# Fitting a helical minibinder to an ASCH domain

How does a binder cover a surface where oily side chains lie among charged ones? Burying nonpolar groups is favorable, but taking water away from a charge is costly unless a partner replaces it. Our target, an ASCH domain-containing protein, poses this problem with leucines, valine and phenylalanine set beside lysines and glutamates.

Target sequence: MISTEEYKRTDAQPELYTLLSTGRVLHLTLKRKWFEMIAKGIKTEEYREIKPYWTKRFKNFLVEQPFDYIIFKNGYAKNCPEMKVELLGIEFGESKVEWSGEKQKCYVLKLGKILYCNALM

The starting binder has 88 residues and meets the target with two helices: LAEEIRMVIEFYRRARRGASELLDISVEIFEERIRRYERGEATLEDLEEAVELLEDALDAWEIFQEKMRRILRLLREMVREEREEEEQ

The two are predicted to dock like this:
Amino acid sequence: MISTEEYKRTDAQPELYTLLSTGRVLHLTLKRKWFEMIAKGIKTEEYREIKPYWTKRFKNFLVEQPFDYIIFKNGYAKNCPEMKVELLGIEFGESKVEWSGEKQKCYVLKLGKILYCNALM
Amino acid sequence: LAEEIRMVIEFYRRARRGASELLDISVEIFEERIRRYERGEATLEDLEEAVELLEDALDAWEIFQEKMRRILRLLREMVREEREEEEQ
């Protein structure tokens, strides 16, 4: 015999905490030049082309698991330099030649504080 | 209970901002590509890609809405349980 009281309220809080998890971080790889400029506080923006790949990726990180940070890595090697940087927002704009090597319409990732950096290159 | 409500509000603000930003960006891109197409500076393929980008942004908004509905159902359950405990 099953009663409505046996179908209890006990699972709501754990399920809520699971749904509210926001620990996901956007990971991006940079060439050494741009990595170092961000690490020194010179470059305050990062750029990505306007393509479905990036739109889908930003969807996953902005909405499904909202994030406030980017992990930048200089390369793909084990123990390569990395830093964690605050993401202030994403805009549609133009890249700066001094910070990307070209001028184009793109996604502009606005960068804030450097929360840690394990490299002094 | 109050802590959980604060967490839901914080999540709502961040997720809504993300979904809204993505949609706004996608509309701006579409408008820019239409202008280029009308000037002969973009192709029909560029417009098709812009439609796909907008569709992805709308999908993100739908995901945000559905997740919020699920969260609110759970929060409502928690509020009901709190009321029942107070009545005892």
């Amino acid at each position: 015999m099953i009663s409505t009281e046996e179908y209890k309220r006990t699972d709501a809080q754990p399920e809520l905490y699971t749904l509210l998890s926001t620990g996901r971080v956007l990971h991006l790889t940079l060439k050494r030049k741009w990595f170092e400029m961000i690490a020194k506080g010179i470059k305050t923006e990062e750029y990505r082309e306007i393509k479905p790949y990036w739109t889908k990726r930003f969807k996953n990180f902005l909405v499904e698991q909202p994030f406030d940070y980017i992990i930048f890595k200089n390369g793909y090697a084990k123990n390569c330099p990395e830093m964690k940087v605050e993401l202030l927002g994403i805009e549609f704009g133009e890249s700066k030649v001094e910070w990307s090597g070209e001028k184009q319409k793109c996604y502009v990732l606005k960068l804030g504080k450097i929360l840690y950096c394990n490299a002094l290159m | 209970l109050a802590e959980e409500i604060r967490m839901v509000i914080e999540f709502y603000r961040r997720a809504r901002r993300g979904a809204s930003e993505l949609l706004d960006i996608s509309v701006e891109i579409f408008e820019e590509r239409i202008r280029r197409y009308e000037r002969g500076e973009a192709t029909l393929e560029d417009l098709e890609e812009a439609v796909e980008l907008l569709e992805d942004a709308l999908d993100a908004w739908e995901i945000f809405q559905e997740k919020m509905r699920r969260i609110l159902r759970l929060l409502r359950e928690m509020v009901r349980e709190e009321r029942e405990e107070e009545e005892q």

Every structure and outcome here is a computed prediction, and none comes from an assay. Each variant is compared with the parent, the best design so far. Edits are always in the binder, and residues are numbered sequentially along each chain.

## The second helix and its neighbors

Q: Is I63L predicted to let the binder engage the target more strongly?

A: No, about as strongly. Ile63, on the second helix, rests against target Val63 and Glu64, while leucine only grazes them. The looser fit has no clear cost, and the parent stays.

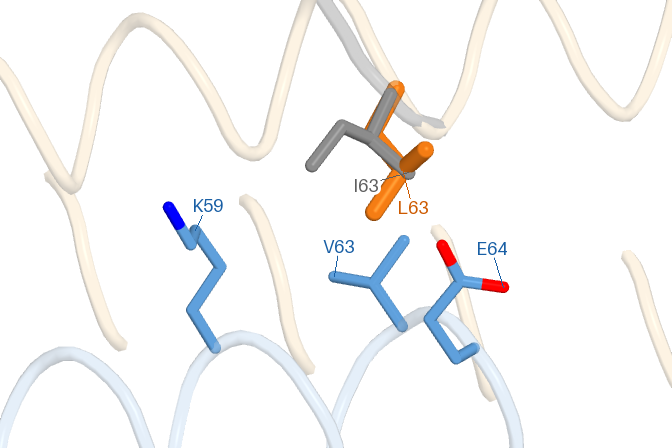
I63L beside target Lys59, Val63 and Glu64, with the old side chain gray, the new one orange and target residues blue. The close-ups each come from a single predicted structure, whose polar contacts are dashed; a bond that most other predictions lack is treated as absent in the text.

Q: Would L53A with E77D be expected to help or hurt the interaction?

A: Hurt. In the parent, Leu53 lies against target Pro52 and Thr55, and Glu77 against target Arg9 and Ala12. Both edits shorten second-helix side chains, which may remove useful packing, but the variant has no reliable placement to inspect. We keep neither.

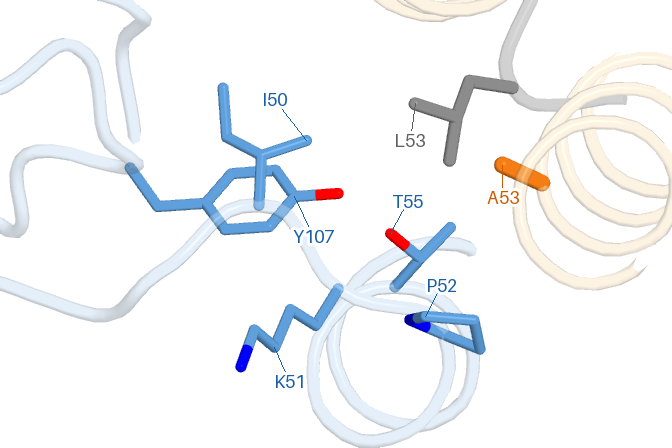
L53A with target Ile50, Lys51, Pro52 and Thr55.

Q: Would L22V with E81I be a predicted gain or loss for binding?

A: A loss. Leu22, on the first helix, touches target Lys59, and Glu81, on the second, touches target Arg9. Both replacements branch close to the backbone, which helices tend to dislike. With no trustworthy pose we cannot assign blame, and the pair is dropped.

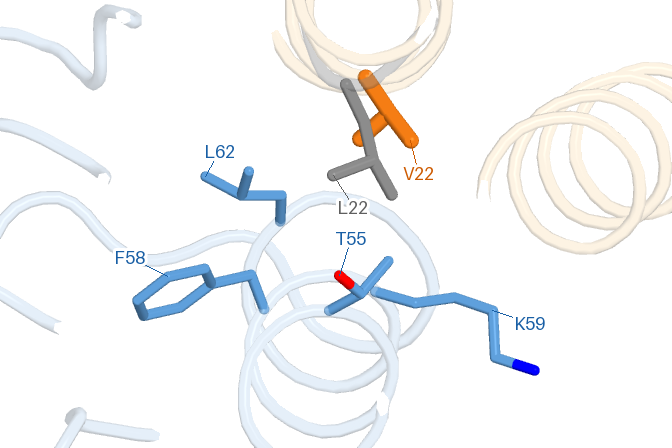
L22V overlaid on the parent's pose, near target Thr55, Phe58, Lys59 and Leu62.

## Around target Leu62 and Lys59

Q: Does G18N strengthen or weaken the modelled complex?

A: It strengthens it. Gly18, on the first helix, hardly reaches target Leu62. Asparagine packs against that residue and hydrogen bonds to its backbone, while binder Phe11 and Ala15 pick up target Val63. These gains apparently outweigh losses that include salt bridges from binder Arg14 and Arg70. This variant becomes the parent.

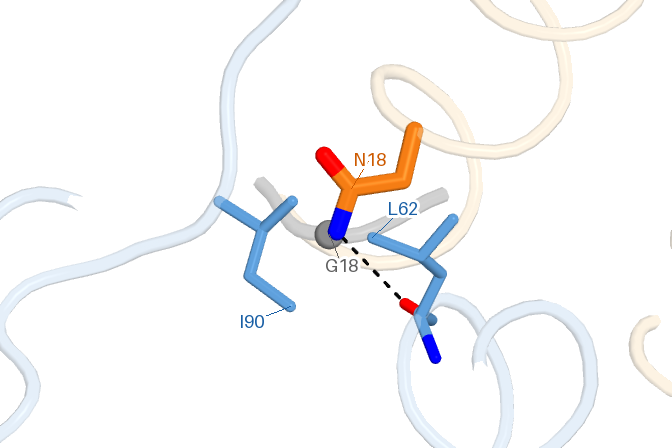
G18N beside target Leu62 and Ile90.

Q: In which direction does L22D with K67R push predicted binding?

A: Sharply downward. In this parent, Leu22 sits against target Thr55, Phe92 and Tyr107, while second-helix Lys67 hydrogen bonds to the backbones of target Leu19 and Glu64. Arginine preserves a charge, whereas aspartate brings one to a largely nonpolar patch. That makes L22D the likelier culprit, although no dependable pose emerges to check. Both edits are discarded.

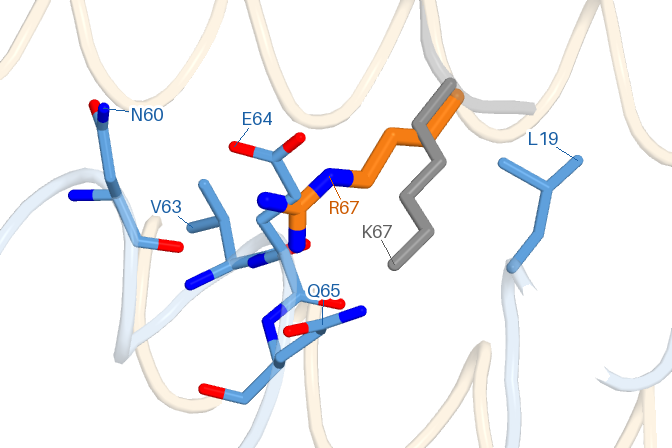
K67R overlaid on the parent's pose, near target Leu19, Val63 and Glu64.

Q: Will I5L with D56L let the binder engage more strongly in the prediction?

A: Yes, more strongly. Position 5 makes no lasting target contact before or after. On the second helix, Asp56 forms salt bridges with target Lys56 and Lys59; leucine gives these up and packs against both lysines, Pro52 and Thr55. A lysine's stem is hydrocarbon, so covering it may repay the lost charge pairing. D56L is the plausible cause, though it is not tested alone. Both edits enter the parent.

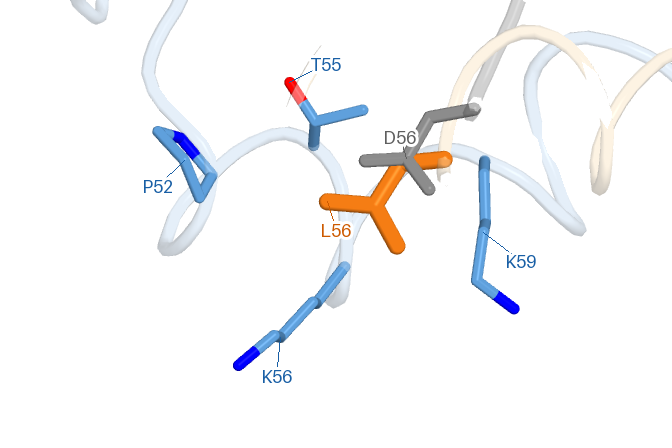
D56L among target Pro52, Thr55, Lys56 and Lys59.

## The margins of the interface

Q: Would I34V help or hurt the predicted interaction?

A: Neither, really. This first-helix position has no steady hold on the target with either side chain. Small contact gains elsewhere bring no clear benefit, so Ile34 remains.

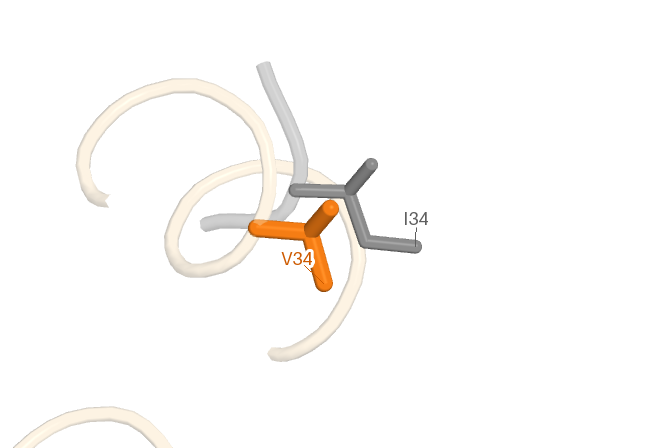
I34V, with no target residue near enough to draw.

Q: Would F30L with D59E be a computed gain or loss?

A: Neither one. Position 30, on the first helix, stays off the target. Second-helix Asp59 only brushes target Lys59, and the longer glutamate does no more. The parent is unchanged.

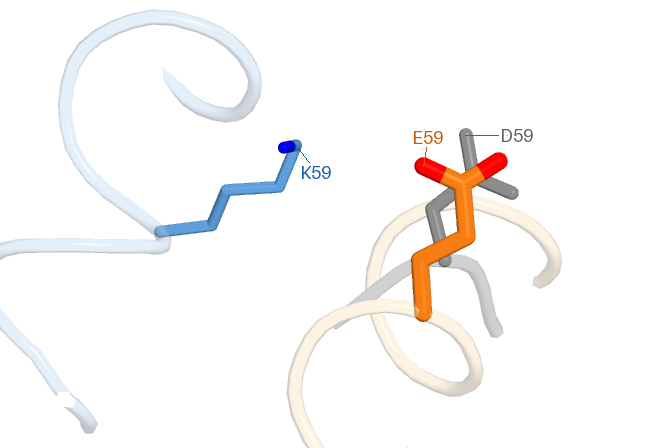
D59E near target Lys59.

Q: Does L58F with D59E strengthen or weaken the predicted complex?

A: It does neither. Position 58 makes no sustained target contact as leucine or phenylalanine, and Glu59 again just skims target Lys59. An opposite charge nearby does not guarantee a salt bridge. We leave both edits behind.

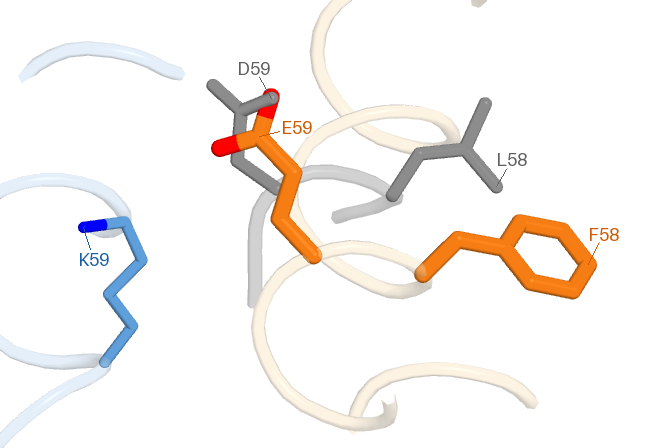
D59E and L58F, with target Lys59.

## Around target Leu19, Val63 and Ala12

Q: In which direction does K67Y with E81A move modelled binding?

A: Upward. Lys67 touches target Leu19, hydrogen bonds to its backbone and forms a salt bridge with target Glu64. Tyrosine keeps the hydrogen bond and packs against both residues, perhaps because its ring offers a broader surface. Ala81 merely gives up a faint touch on target Gln13. The contacts point toward Tyr67 without isolating it, and both edits are carried forward.

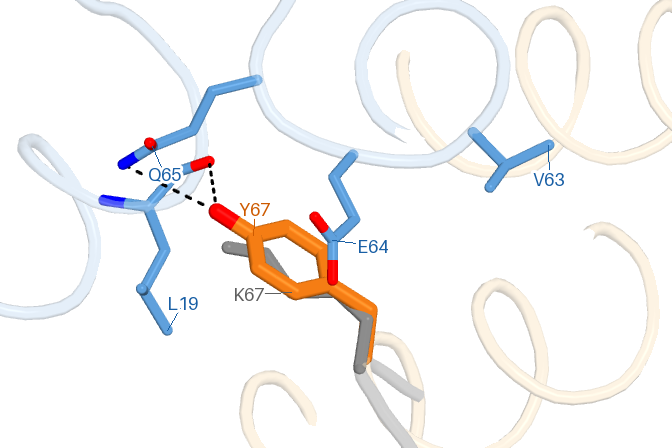
K67Y beside target Leu19, Val63, Glu64 and Gln65.

Q: Is A19L expected to let the binder engage more strongly?

A: No, much less strongly. First-helix Ala19 scarcely touches target Val63, and leucine does pack against it. However, binder Ile71 loses target Leu19 and Leu20. The extra bulk may prop the binder away from a more valuable patch, so Ala19 stays.

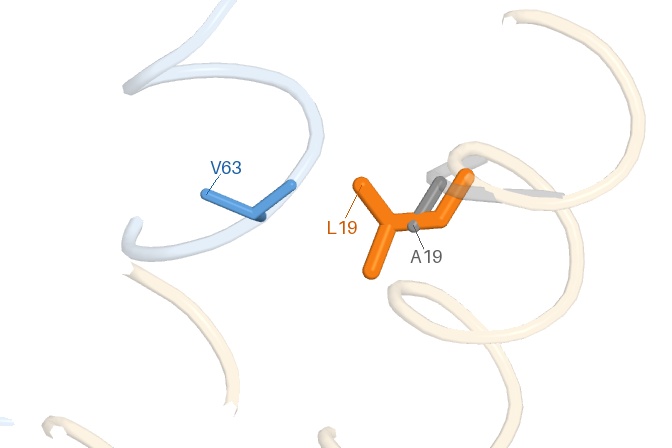
A19L beside target Val63.

Q: Would N18H with E21P help or hurt the computed interaction?

A: Hurt, and badly. Histidine trades Asn18's hydrogen bond to the target Leu62 backbone for one to the target Ile90 backbone. Pro21 touches target Phe92 as glutamate did, but proline lacks the amide hydrogen a helix needs. Binder Tyr67 also loses its bond to target Leu19. Either edit could disturb the fit, and neither is kept.

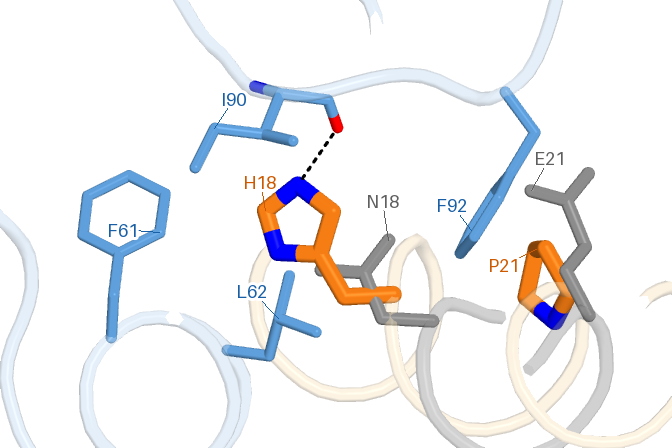
N18H and E21P with target Phe61, Leu62, Ile90 and Phe92.

Q: Would E77V be a gain or a loss for predicted binding?

A: Neither one. Late in the second helix, Glu77 now makes only glancing contact with target Thr10 and Ala12. Valine packs against target Lys8 and Ala12, but this peripheral contact seems to add little. The parent stands.

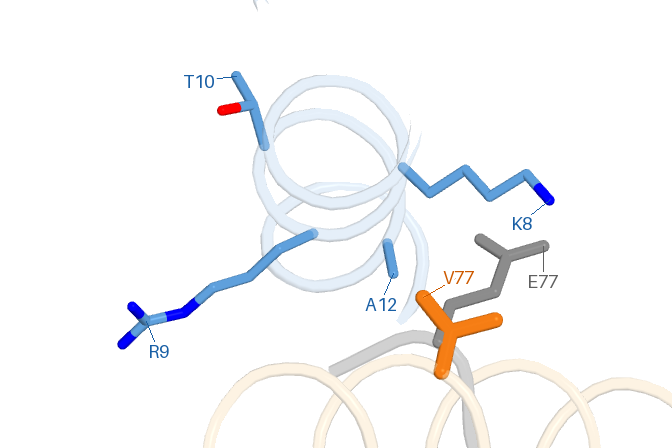
E77V near target Lys8, Arg9, Thr10 and Ala12.

## The Phe92 patch and its surroundings

Q: Does R14Y with L22E strengthen or weaken the modelled complex?

A: It weakens it greatly. First-helix Arg14 only grazes target Pro66, whereas Leu22 nestles against target Thr55 and Phe92. The variant cannot be placed with confidence. Burying an acid at position 22 is the likely problem, though Tyr14 may contribute. Both edits are dropped.

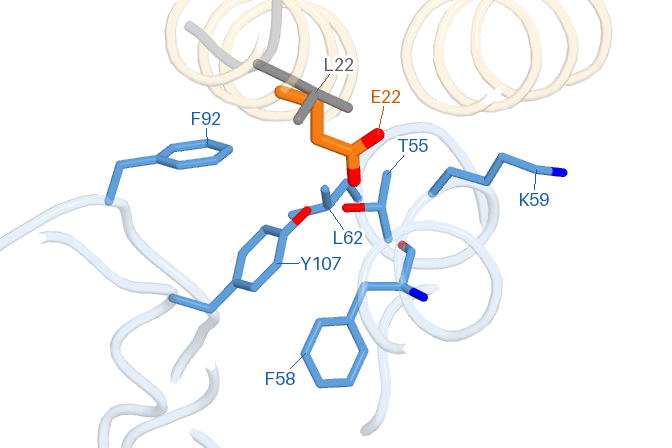
L22E overlaid on the parent's pose, near target Thr55, Leu62, Phe92 and Tyr107.

Q: In which direction does L22S with E77V push computed binding?

A: Steeply downward. Ser22 still touches target Phe92 but loses Thr55, while Val77 now meets target Ile2, Ser3, Thr4 and Tyr7. Since E77V alone changes little, the small, polar serine is probably responsible. We retain the parent.

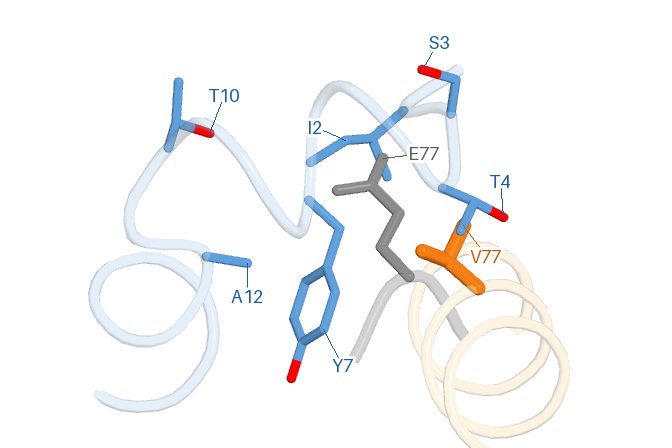
E77V with target Ile2, Ser3, Thr4 and Tyr7.

Q: Will I29F with Y67E let the binder engage more strongly, as modelled?

A: No, less strongly. Phe29, on the first helix, loses isoleucine's contact with target Ile50. Glu67 loses tyrosine's packing and hydrogen bond at target Leu19, and brings a negative charge close to target Glu64. Both changes look unfavorable, and both are discarded.

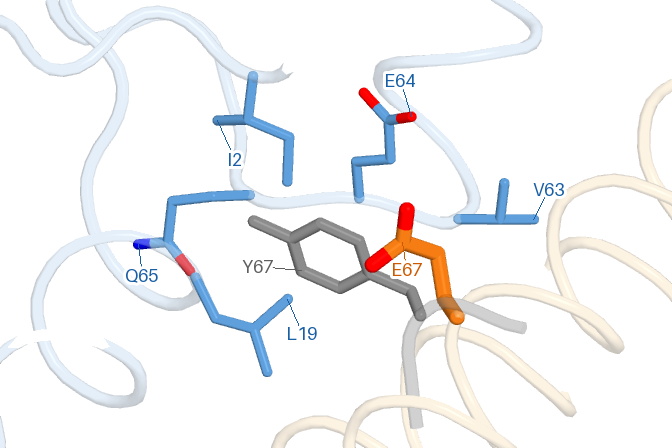
Y67E beside target Leu19, Val63 and Glu64.

Q: Would L22V with L75V help or hurt the predicted interaction?

A: Hurt, by a wide margin. Val22 keeps target Phe92 but no longer reaches Thr55, and second-helix Val75 loses leucine's slight touch on target Leu16. The edits are not separated, but the pattern suggests that position 22 needs reach as well as nonpolar character. Neither is kept.

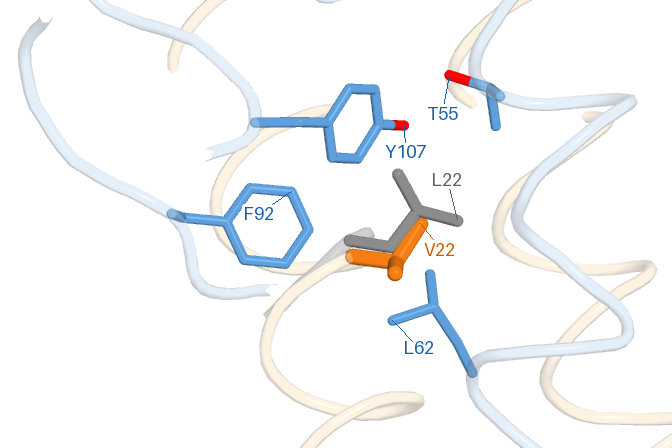
L22V among target Thr55, Leu62, Phe92 and Tyr107.

Q: Would L22F be a gain or a loss in the prediction?

A: A large loss. Phenylalanine keeps target Thr55 and Phe92 and adds Leu62. Yet binder Asn18 and Tyr67 lose their hydrogen bonds to the backbones of target Leu62 and Leu19, and binder Leu56 slips off target Lys59. The ring appears too bulky to sit there without shifting the binder. Leu22 stays.

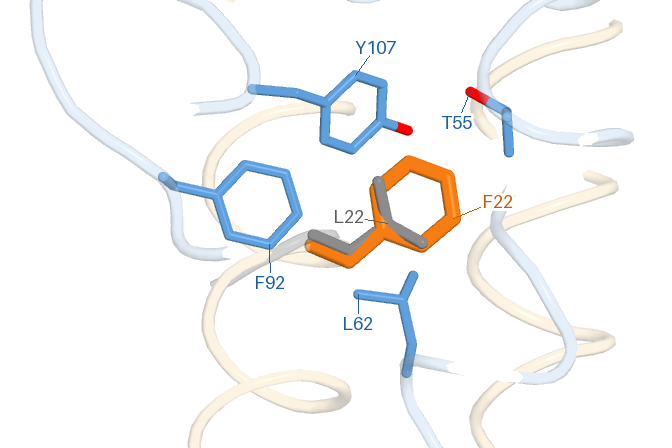
L22F among target Thr55, Leu62, Phe92 and Tyr107.

Q: Does E21A strengthen or weaken the computed complex?

A: It does neither. Alanine touches target Phe92 just as Glu21 does, suggesting that the acid group contributes little. The parent is retained.

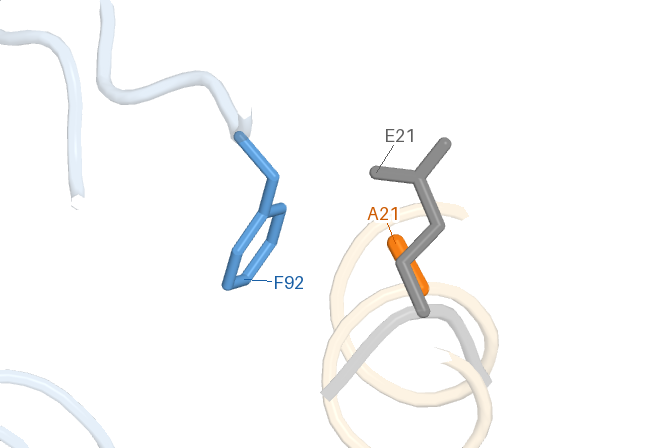
E21A beside target Phe92.

## What this target asks of a binder

The best design carries I5L, G18N, D56L, K67Y and E81A. It is predicted to bind far better than the start, with a confidently modelled interface.

Final sequence: LAEELRMVIEFYRRARRNASELLDISVEIFEERIRRYERGEATLEDLEEAVELLELALDAWEIFQEYMRRILRLLREMVRAEREEEEQ

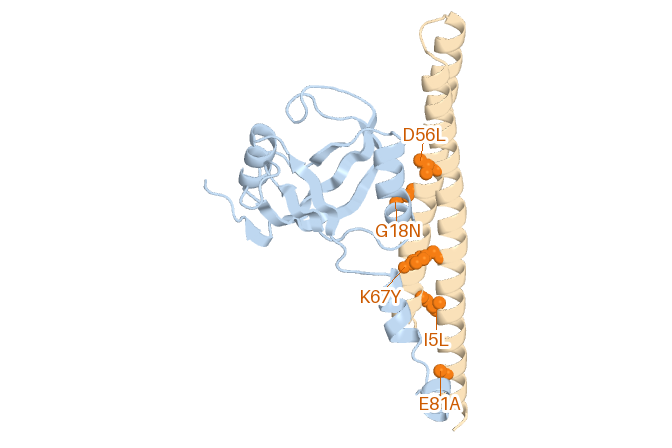
The final complex, with the target pale blue, the binder pale orange and side chains that differ from the start as orange spheres.

The predictions favor nonpolar packing secured by hydrogen bonds to the target's backbone. Binder Met7, Val8, Phe11, Ile71, Leu74 and Met78 cover the target helix bearing Leu16, Leu19 and Leu20, although these positions are never varied. Binder Leu22, Ile25 and Ile29 cover target Thr55, Phe92 and Ile50. Position 22 appears especially selective: every variant that replaces its leucine fares worse, though only phenylalanine is tested alone.

The models also favor asparagine at binder position 18, bonded to the target Leu62 backbone, and a small side chain at 19. With less certainty, because they arrive in pairs, they favor leucine at 56, across the target's lysines, and tyrosine at 67, against target Leu19 and Glu64.

They argue against charge or a change of size at 22, bulk at 19 and, tentatively, proline at 21 or an acid at 67. The substitutions tried at 30, 34, 58, 59 and 63 make little difference. A new contact seems most useful when it leaves the central packing and backbone hydrogen bonds in place.